The target is a response regulatory domain-containing protein from Elusimicrobiota.

Target sequence: MKKRILIVEDEASIIDLLTLVLTREGYEVFSCQTGRDAIATIKKVHPHLVILDVMLPGLDGASIVKIMSEDETLSSIPVIITSALVESEKLFSTHPQVKAFCSKPFVLTDFVAKAKQALGD

Starting minibinder sequence: QSSAEELIRGLRRMLAKAEREGGDADYLISVSGYLADLAREESRPVIRDAFRRLYEASREQLEKARAANQ

A model of the two together, with the target as the first chain:
């Protein structure tokens, strides 16, 4: 049974790239392009891992993580934060649900390794 | 094998799209690094050479993208 990964990212090219990379590793990949739809999409997909961009239109990544942590049905889902700003890592450094931070531009082999680790693979 | 051929086709399409639409530098750096890693890890010479050629194409696009921003 394939593990499910949800990518929350507003740039279609980044979604396409991460989908290609993660599908190659044997994961089923879903995506969402707005923060506003993120929580509803998480509940629909029931992902085993959420890849979450910090800077989203509408509801930002920090707010999404907070909402997930406060909902018992979502608080166990590991999150990897992606960001173009290395400084944003501090926002998530103490959040137990955030398993890794991956800065842009991606080192994709490292990103895959972190995703596998977060999934227990 | 077929997995590597699918990856080559996918990355080629992504680079072609980025060339048409003006690819973002961070995106191209990510793609270039992945191609470099793929070429380094690949033991089959024909497949390794295909990754290396895509890497070179991605670097040319990145140089153009950086020049356009100056």
């Amino acid at each position: 049974m394939k593990k499910r990964i949800l990518i929350v990212e507003d740039e279609a090219s980044i979604i396409d790239l991460l989908t290609l990379v993660l599908t190659r590793e044997g994961y089923e990949v879903f995506s969402c392009q707005t923060g506003r739809d993120a929580i509803a999409t998480i509940k629909k997909v029931h992902p085993h891992l959420v890849i979450l961009d910090v800077m989203l239109p509408g509801l930002d990544g920090a707010s999404i993580v907070k909402i997930m942590s406060e909902d018992e049905t979502l608080s166990s889902i590991p999150v990897i934060i992606t960001s173009a700003l290395v400084e944003s890592e501090k926002l998530f450094s103490t959040h137990p649900q955030v398993k890794a931070f991956c800065s842009k531009p991606f080192v994709l082999t490292d990103f895959v390794a972190k995703a596998k680790q977060a999934l227990g693979d | 094998q077929s997995s590597a051929e699918e990856l080559i086709r996918g990355l080629r399409r992504m680079l072609a799209k980025a060339e048409r639409e003006g690819g973002d530098a961070d995106y191209l750096i990510s793609v270039s690094g992945y191609l470099a890693d793929l070429a380094r890890e690949e033991s089959r010479p024909v497949i390794r050479d295909a990754f290396r050629r895509l890497y070179e194409a991605s670097r040319e696009q990145l140089e153009k993208a950086r020049a356009a921003n100056q």

All structures and outcomes here were computed, and none was confirmed by experiment.

The first mutant changed the binder's G to K at position 10 and D to T at position 37. G10, in helix 1, grazed the target's L20, while D37, in helix 2, packed against and hydrogen-bonded to the target's T109. The pair was predicted to be neutral, and the starting design remained the incumbent. K10 packed on L20 and T37 touched T109 without the hydrogen bond, so a gain may have offset a loss.

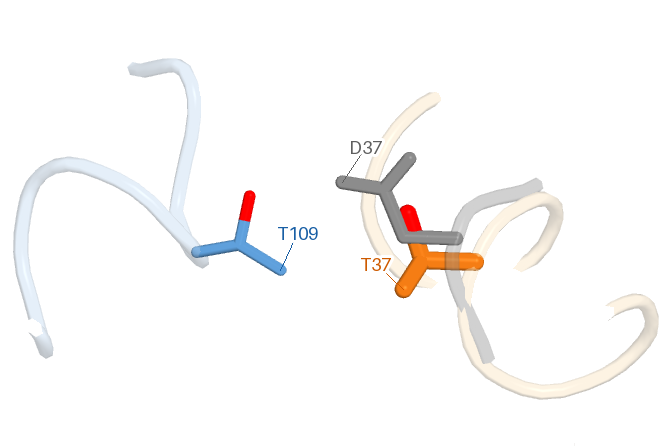
D to T at position 37 beside the target's T109, with the old side chain gray, the new one orange and the target blue. Only one of the repeated predictions is pictured each time, with dashes for its possible hydrogen bonds; the description keeps to bonds found in a majority of the models.

The next mutant changed E to A at position 60, a helix 3 site with no steady target contact. It made no real difference in silico and was dropped. Alanine made no contact either, which probably explained the indifference.

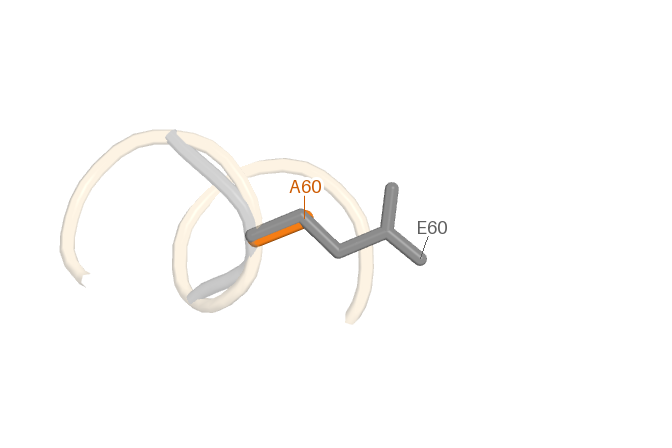
E to A at position 60, with no target residue near enough to draw.

L to F at position 7 was paired with Q to L at position 61. L7, in helix 1, packed on the target's L20 and R24; Q61, in helix 3, had no lasting contact. This mutant came out ahead in the prediction and became the incumbent, carrying both substitutions forward. F7 kept the same partners and L61 stayed off the interface. The ring may have covered L20 and the aliphatic stem of R24 more fully, though neither substitution was tested alone.

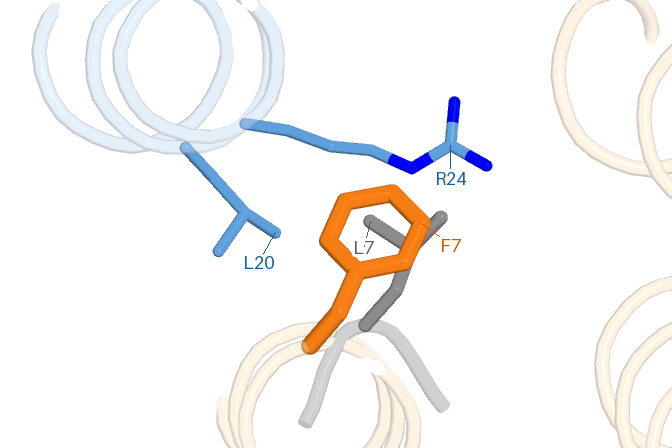
L to F at position 7, with the target's L20 and R24.

G to F at position 10 came with D to V at position 26. The glycine had brushed the target's L20, and D26, in helix 2, had rested on the target's P105. The combination was predicted to be strongly deleterious. No reliable binding pose emerged, so crowding by the ring and disturbance near P105 were both possible causes.

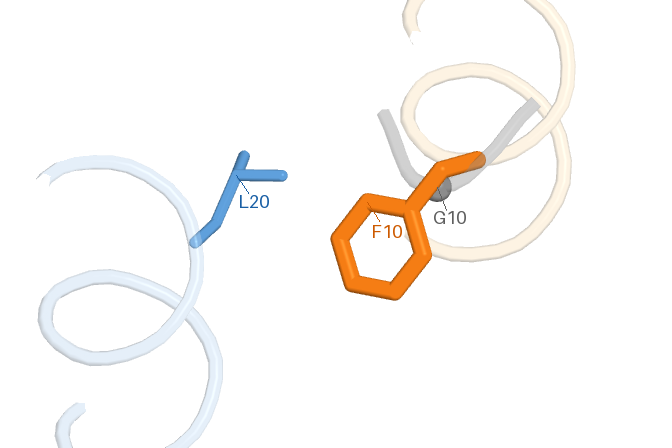
G to F at position 10, with the target's L20.

Another mutant changed Y to D at position 34 and L to E at position 38, both in helix 2. Y34 lay against the target's V21 and L108, and L38 only skimmed the target's R24. It underperformed badly in silico and could not be placed with confidence. Trading nonpolar surface for carboxylates beside a hydrophobic patch was the likely cost.

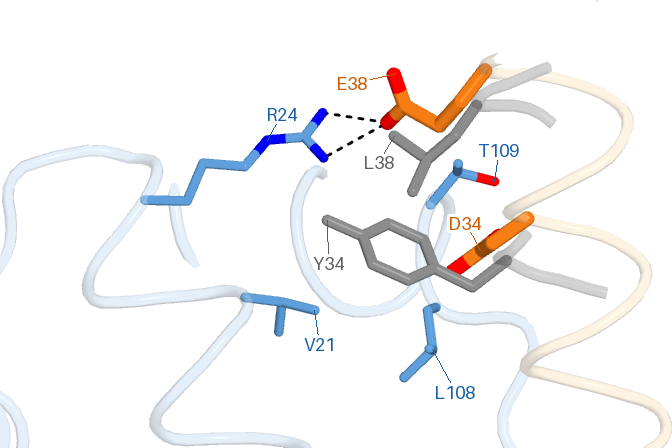
Y to D at position 34 and L to E at position 38, with the target's V21, R24, L108 and T109.

G to Y at position 10 altered only the glycine that grazed the target's L20. The mutant came out far behind in the prediction, with no dependable pose. Since lysine had been tolerated, the site seemed able to fit a flexible chain but not a rigid aromatic ring.

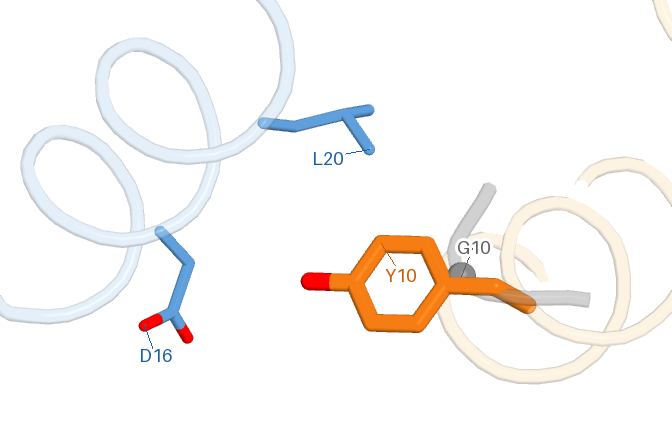
G to Y at position 10, with the target's D16 and L20.

F to Y at position 7 was combined with L to Q at position 38. F7 packed on the target's L20 and R24, and L38 lightly touched R24. The predicted effect was severely deleterious. Y7 kept its partners and Q38 hydrogen-bonded to R24, but the binder's R44 now sat near that same positive residue. Charge repulsion or the burial of new polar groups may have outweighed the bond.

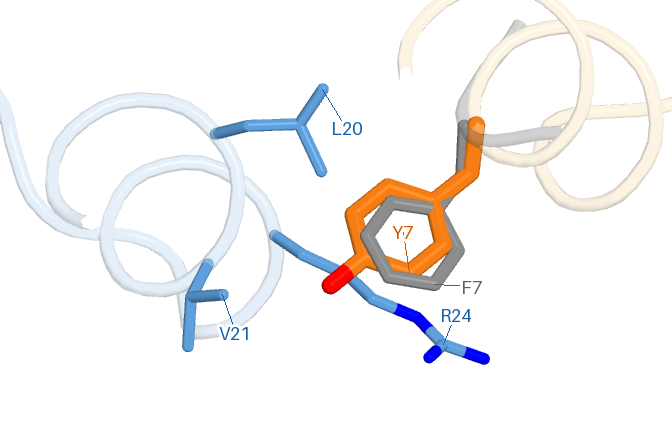
F to Y at position 7, with the target's L20, V21 and R24.

Y to W at position 34 accompanied D to A at position 37. The tyrosine had covered the target's V21 and L108, and the aspartate had hydrogen-bonded to T109. In silico, the mutant underperformed by a wide margin and lacked a credible pose. An oversized indole was a plausible cause, as threonine had earlier given up the T109 bond without net harm, but alanine could also have contributed.

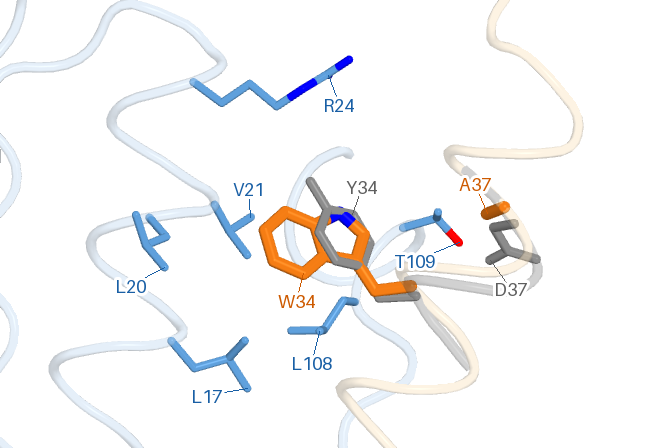
Y to W at position 34 and D to A at position 37, with target residues including V21, L108 and T109.

F to D at position 7 replaced the ring lying on the target's L20 and R24. This substitution was predicted to be highly deleterious. D7 formed a salt bridge with R24 but no longer packed on L20, suggesting that an ion pair could not replace nonpolar coverage here.

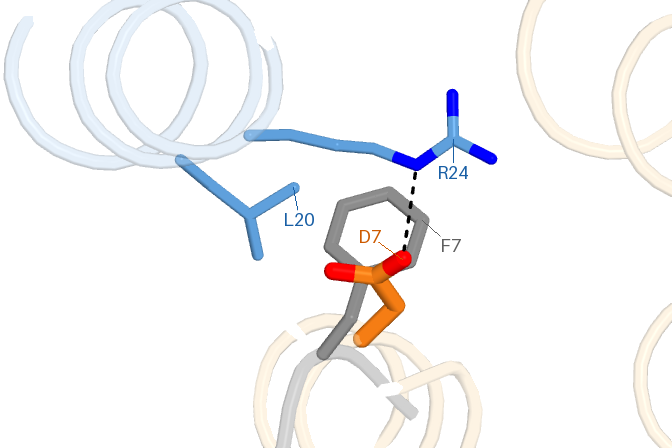
F to D at position 7, with the target's L20 and R24.

F to L at position 7 was tried with M to L at position 14. F7 touched the target's L20 and R24, while M14, further along helix 1, touched the target's L17 and L20. The mutant came out about level, and the incumbent stayed. L7 kept both partners, and L14 packed on the target's D16 and L17. Either both sites accepted leucine readily or opposing effects cancelled.

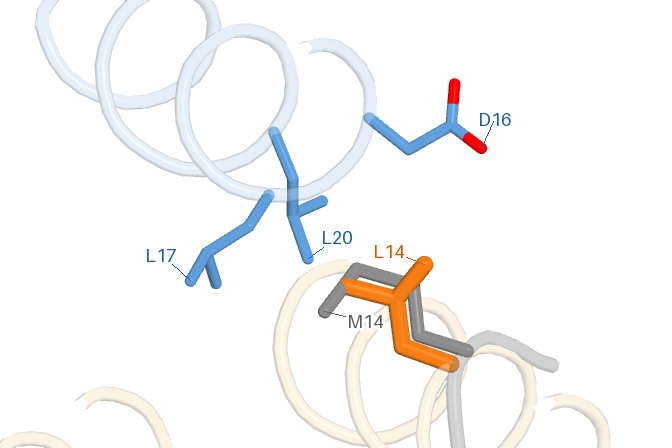
M to L at position 14, with the target's D16, L17 and L20.

L to P at position 11 changed a helix 1 residue that packed on the target's L20. The prediction put it far behind and gave no trustworthy pose. Proline lacks a backbone NH, so it probably distorted the helix as well as removing leucine's contact.

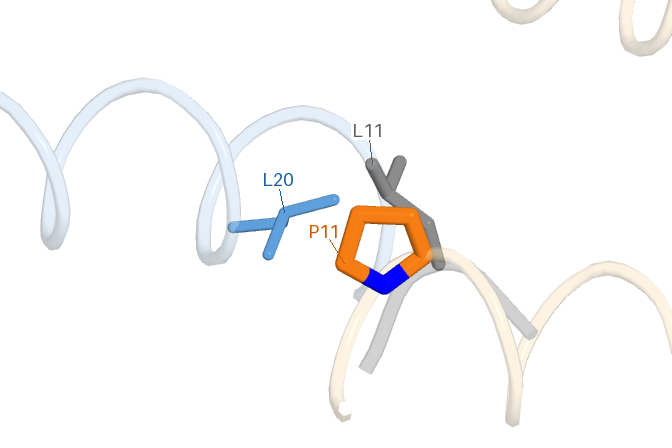
L to P at position 11, with the target's L20.

M to R at position 14 was joined by S to L at position 30. M14 sat on the target's L17 and L20; S30, in helix 2, packed on the target's F106 and hydrogen-bonded to its backbone. This mutant underperformed in silico. R14 gained a salt bridge to the target's D16 but left L17, while L30 reached L108 but lost the backbone bond. The binder's D26 also came off P105, and any of these losses could have been responsible.

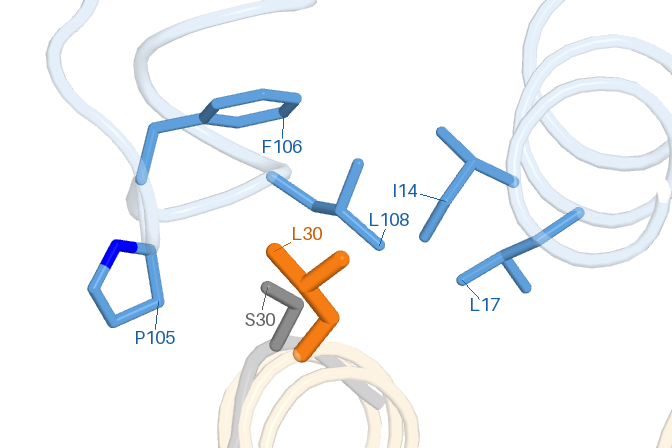
S to L at position 30, with target residues including P105, F106 and L108.

A further mutant changed M to A at position 14 and Y to A at position 27. M14 covered the target's L17 and L20, and Y27, in helix 2, covered its S13 and L17. Together they were predicted to be strongly deleterious. Both alanines barely reached the target, the binder's L11 left L20, and D37 lost its bond to T109. New contacts from the binder's S30 and Y34 apparently could not make up for the hollow around L17.

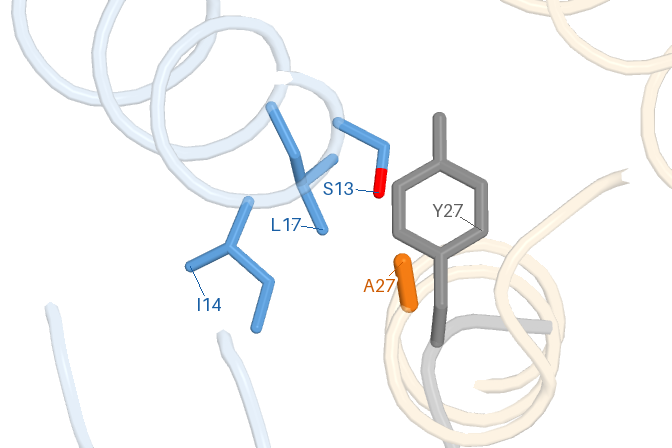
Y to A at position 27, with the target's S13, I14 and L17.

G to E at position 23 was paired with F to Y at position 51. Neither G23, in the loop after helix 1, nor F51, in helix 3, made steady target contact. The mutant outperformed the incumbent in silico and replaced it, with both substitutions kept. E23 hydrogen-bonded to the target's S13, and Y51 just reached its R24. The added bond at the interface's edge was a plausible reason, though it was not isolated.

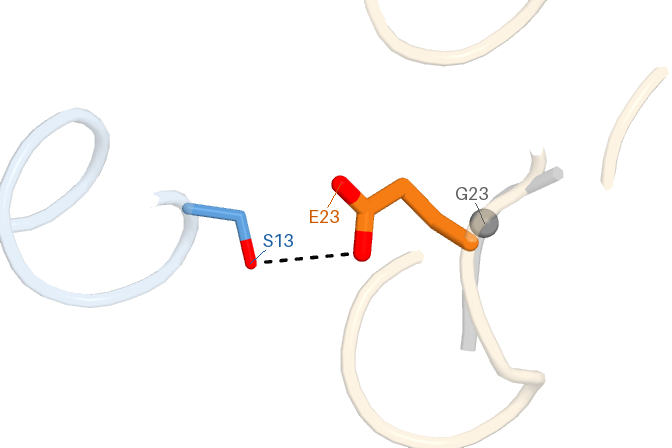
G to E at position 23, with the target's S13.

M to I at position 14 altered the residue resting on the target's L17 and L20. It was predicted to be beneficial and was carried into a new incumbent. The isoleucine packed on the target's D16 and L17, while the binder's Y27 gained a hydrogen bond to the backbone of S13 and packing on the target's I14. Leucine had made the same direct contacts, so isoleucine's branched shape may have helped by letting Y27 settle.

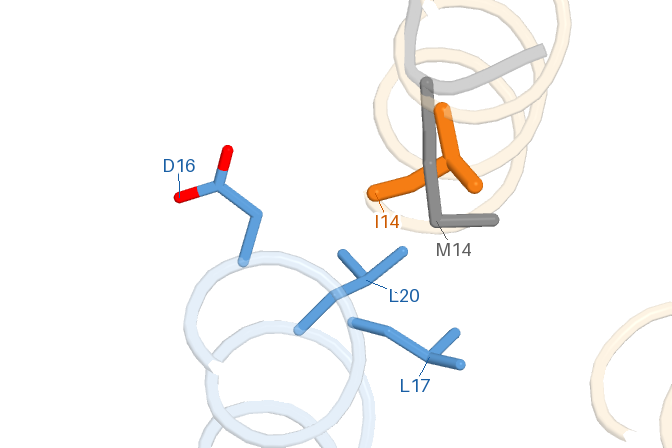
M to I at position 14, with the target's D16, L17 and L20.

D to P at position 24 came with R to Q at position 59. The binder's D24, in the loop, lay near the like-charged E11 of the target; R59, in helix 3, had no steady contact. The pair was neutral in the prediction and was not kept. Neither new residue engaged the target, suggesting that the repulsion from E11 had cost little.

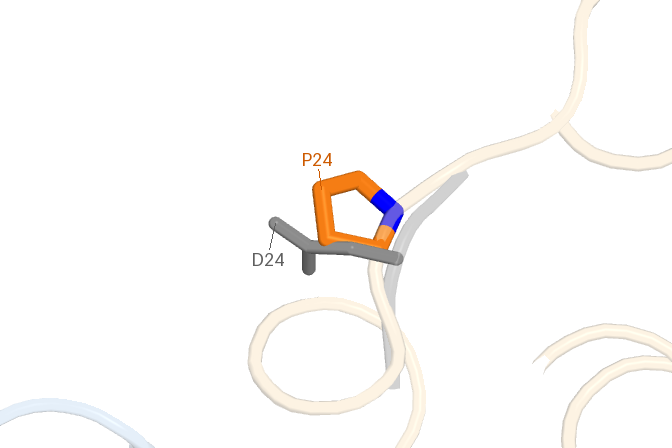
D to P at position 24, with no target residue within drawing range.

Y to H at position 55 was combined with E to A at position 60, both at helix 3 sites without steady target contact. The mutant came out about even in silico, leaving the incumbent in place. Both new residues also stayed off the interface, the likely reason so little changed.

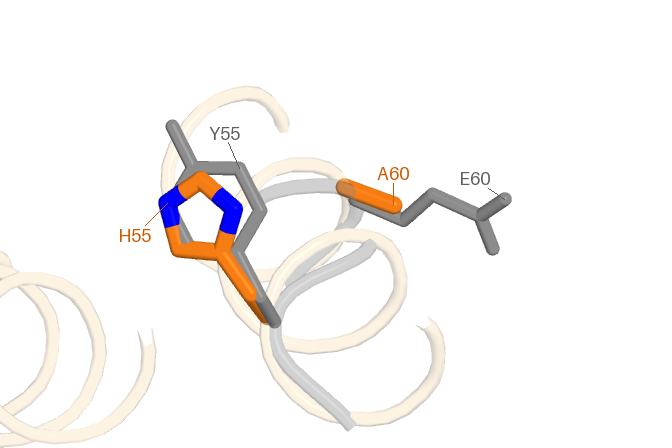
Y to H at position 55 and E to A at position 60, with no target residue close enough to show.

The best design overall carried F7, I14, E23, Y51 and L61, and came out far ahead of the start, with a confidently predicted interface.

Final sequence: QSSAEEFIRGLRRILAKAEREGEDADYLISVSGYLADLAREESRPVIRDAYRRLYEASRELLEKARAANQ

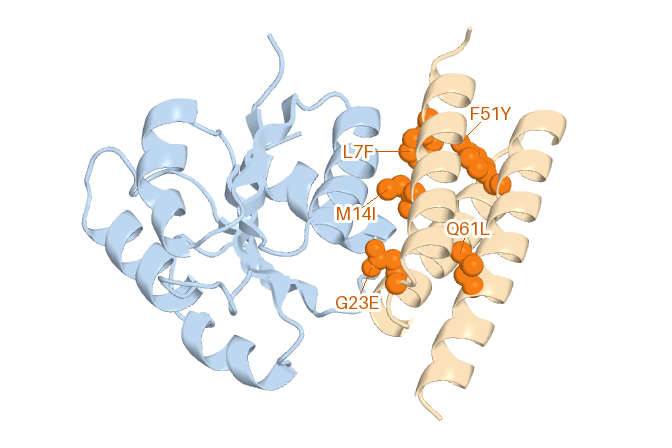
The final complex, with the target pale blue, the binder pale orange and the side chains that differ from the start as orange spheres.

The predictions favored a binder whose first two helices covered the target's L17, L20, V21 and L108. On the binder, that meant F or L at position 7, L at 11, a nonpolar residue at 14 (best as I), V31, and tyrosines at 27 and 34. Polar contacts bordered this patch in the best model: the binder's E23 and Y27 with the target's S13, K17 with D16, S30 with the F106 backbone, and D37 with T109, though that last bond appeared dispensable. The binder's D26 and I29 rested on the target's P105.

The predictions disfavored aromatic rings at position 10, proline at 11, and trading hydrophobic packing for salt bridges. Mutants with alanines at 14 and 27, leucine at 30, D or W at 34, or polar residues at 38 also fell behind, although each involved paired substitutions. Changes at positions 55, 59 and 60, away from the target, made little predicted difference.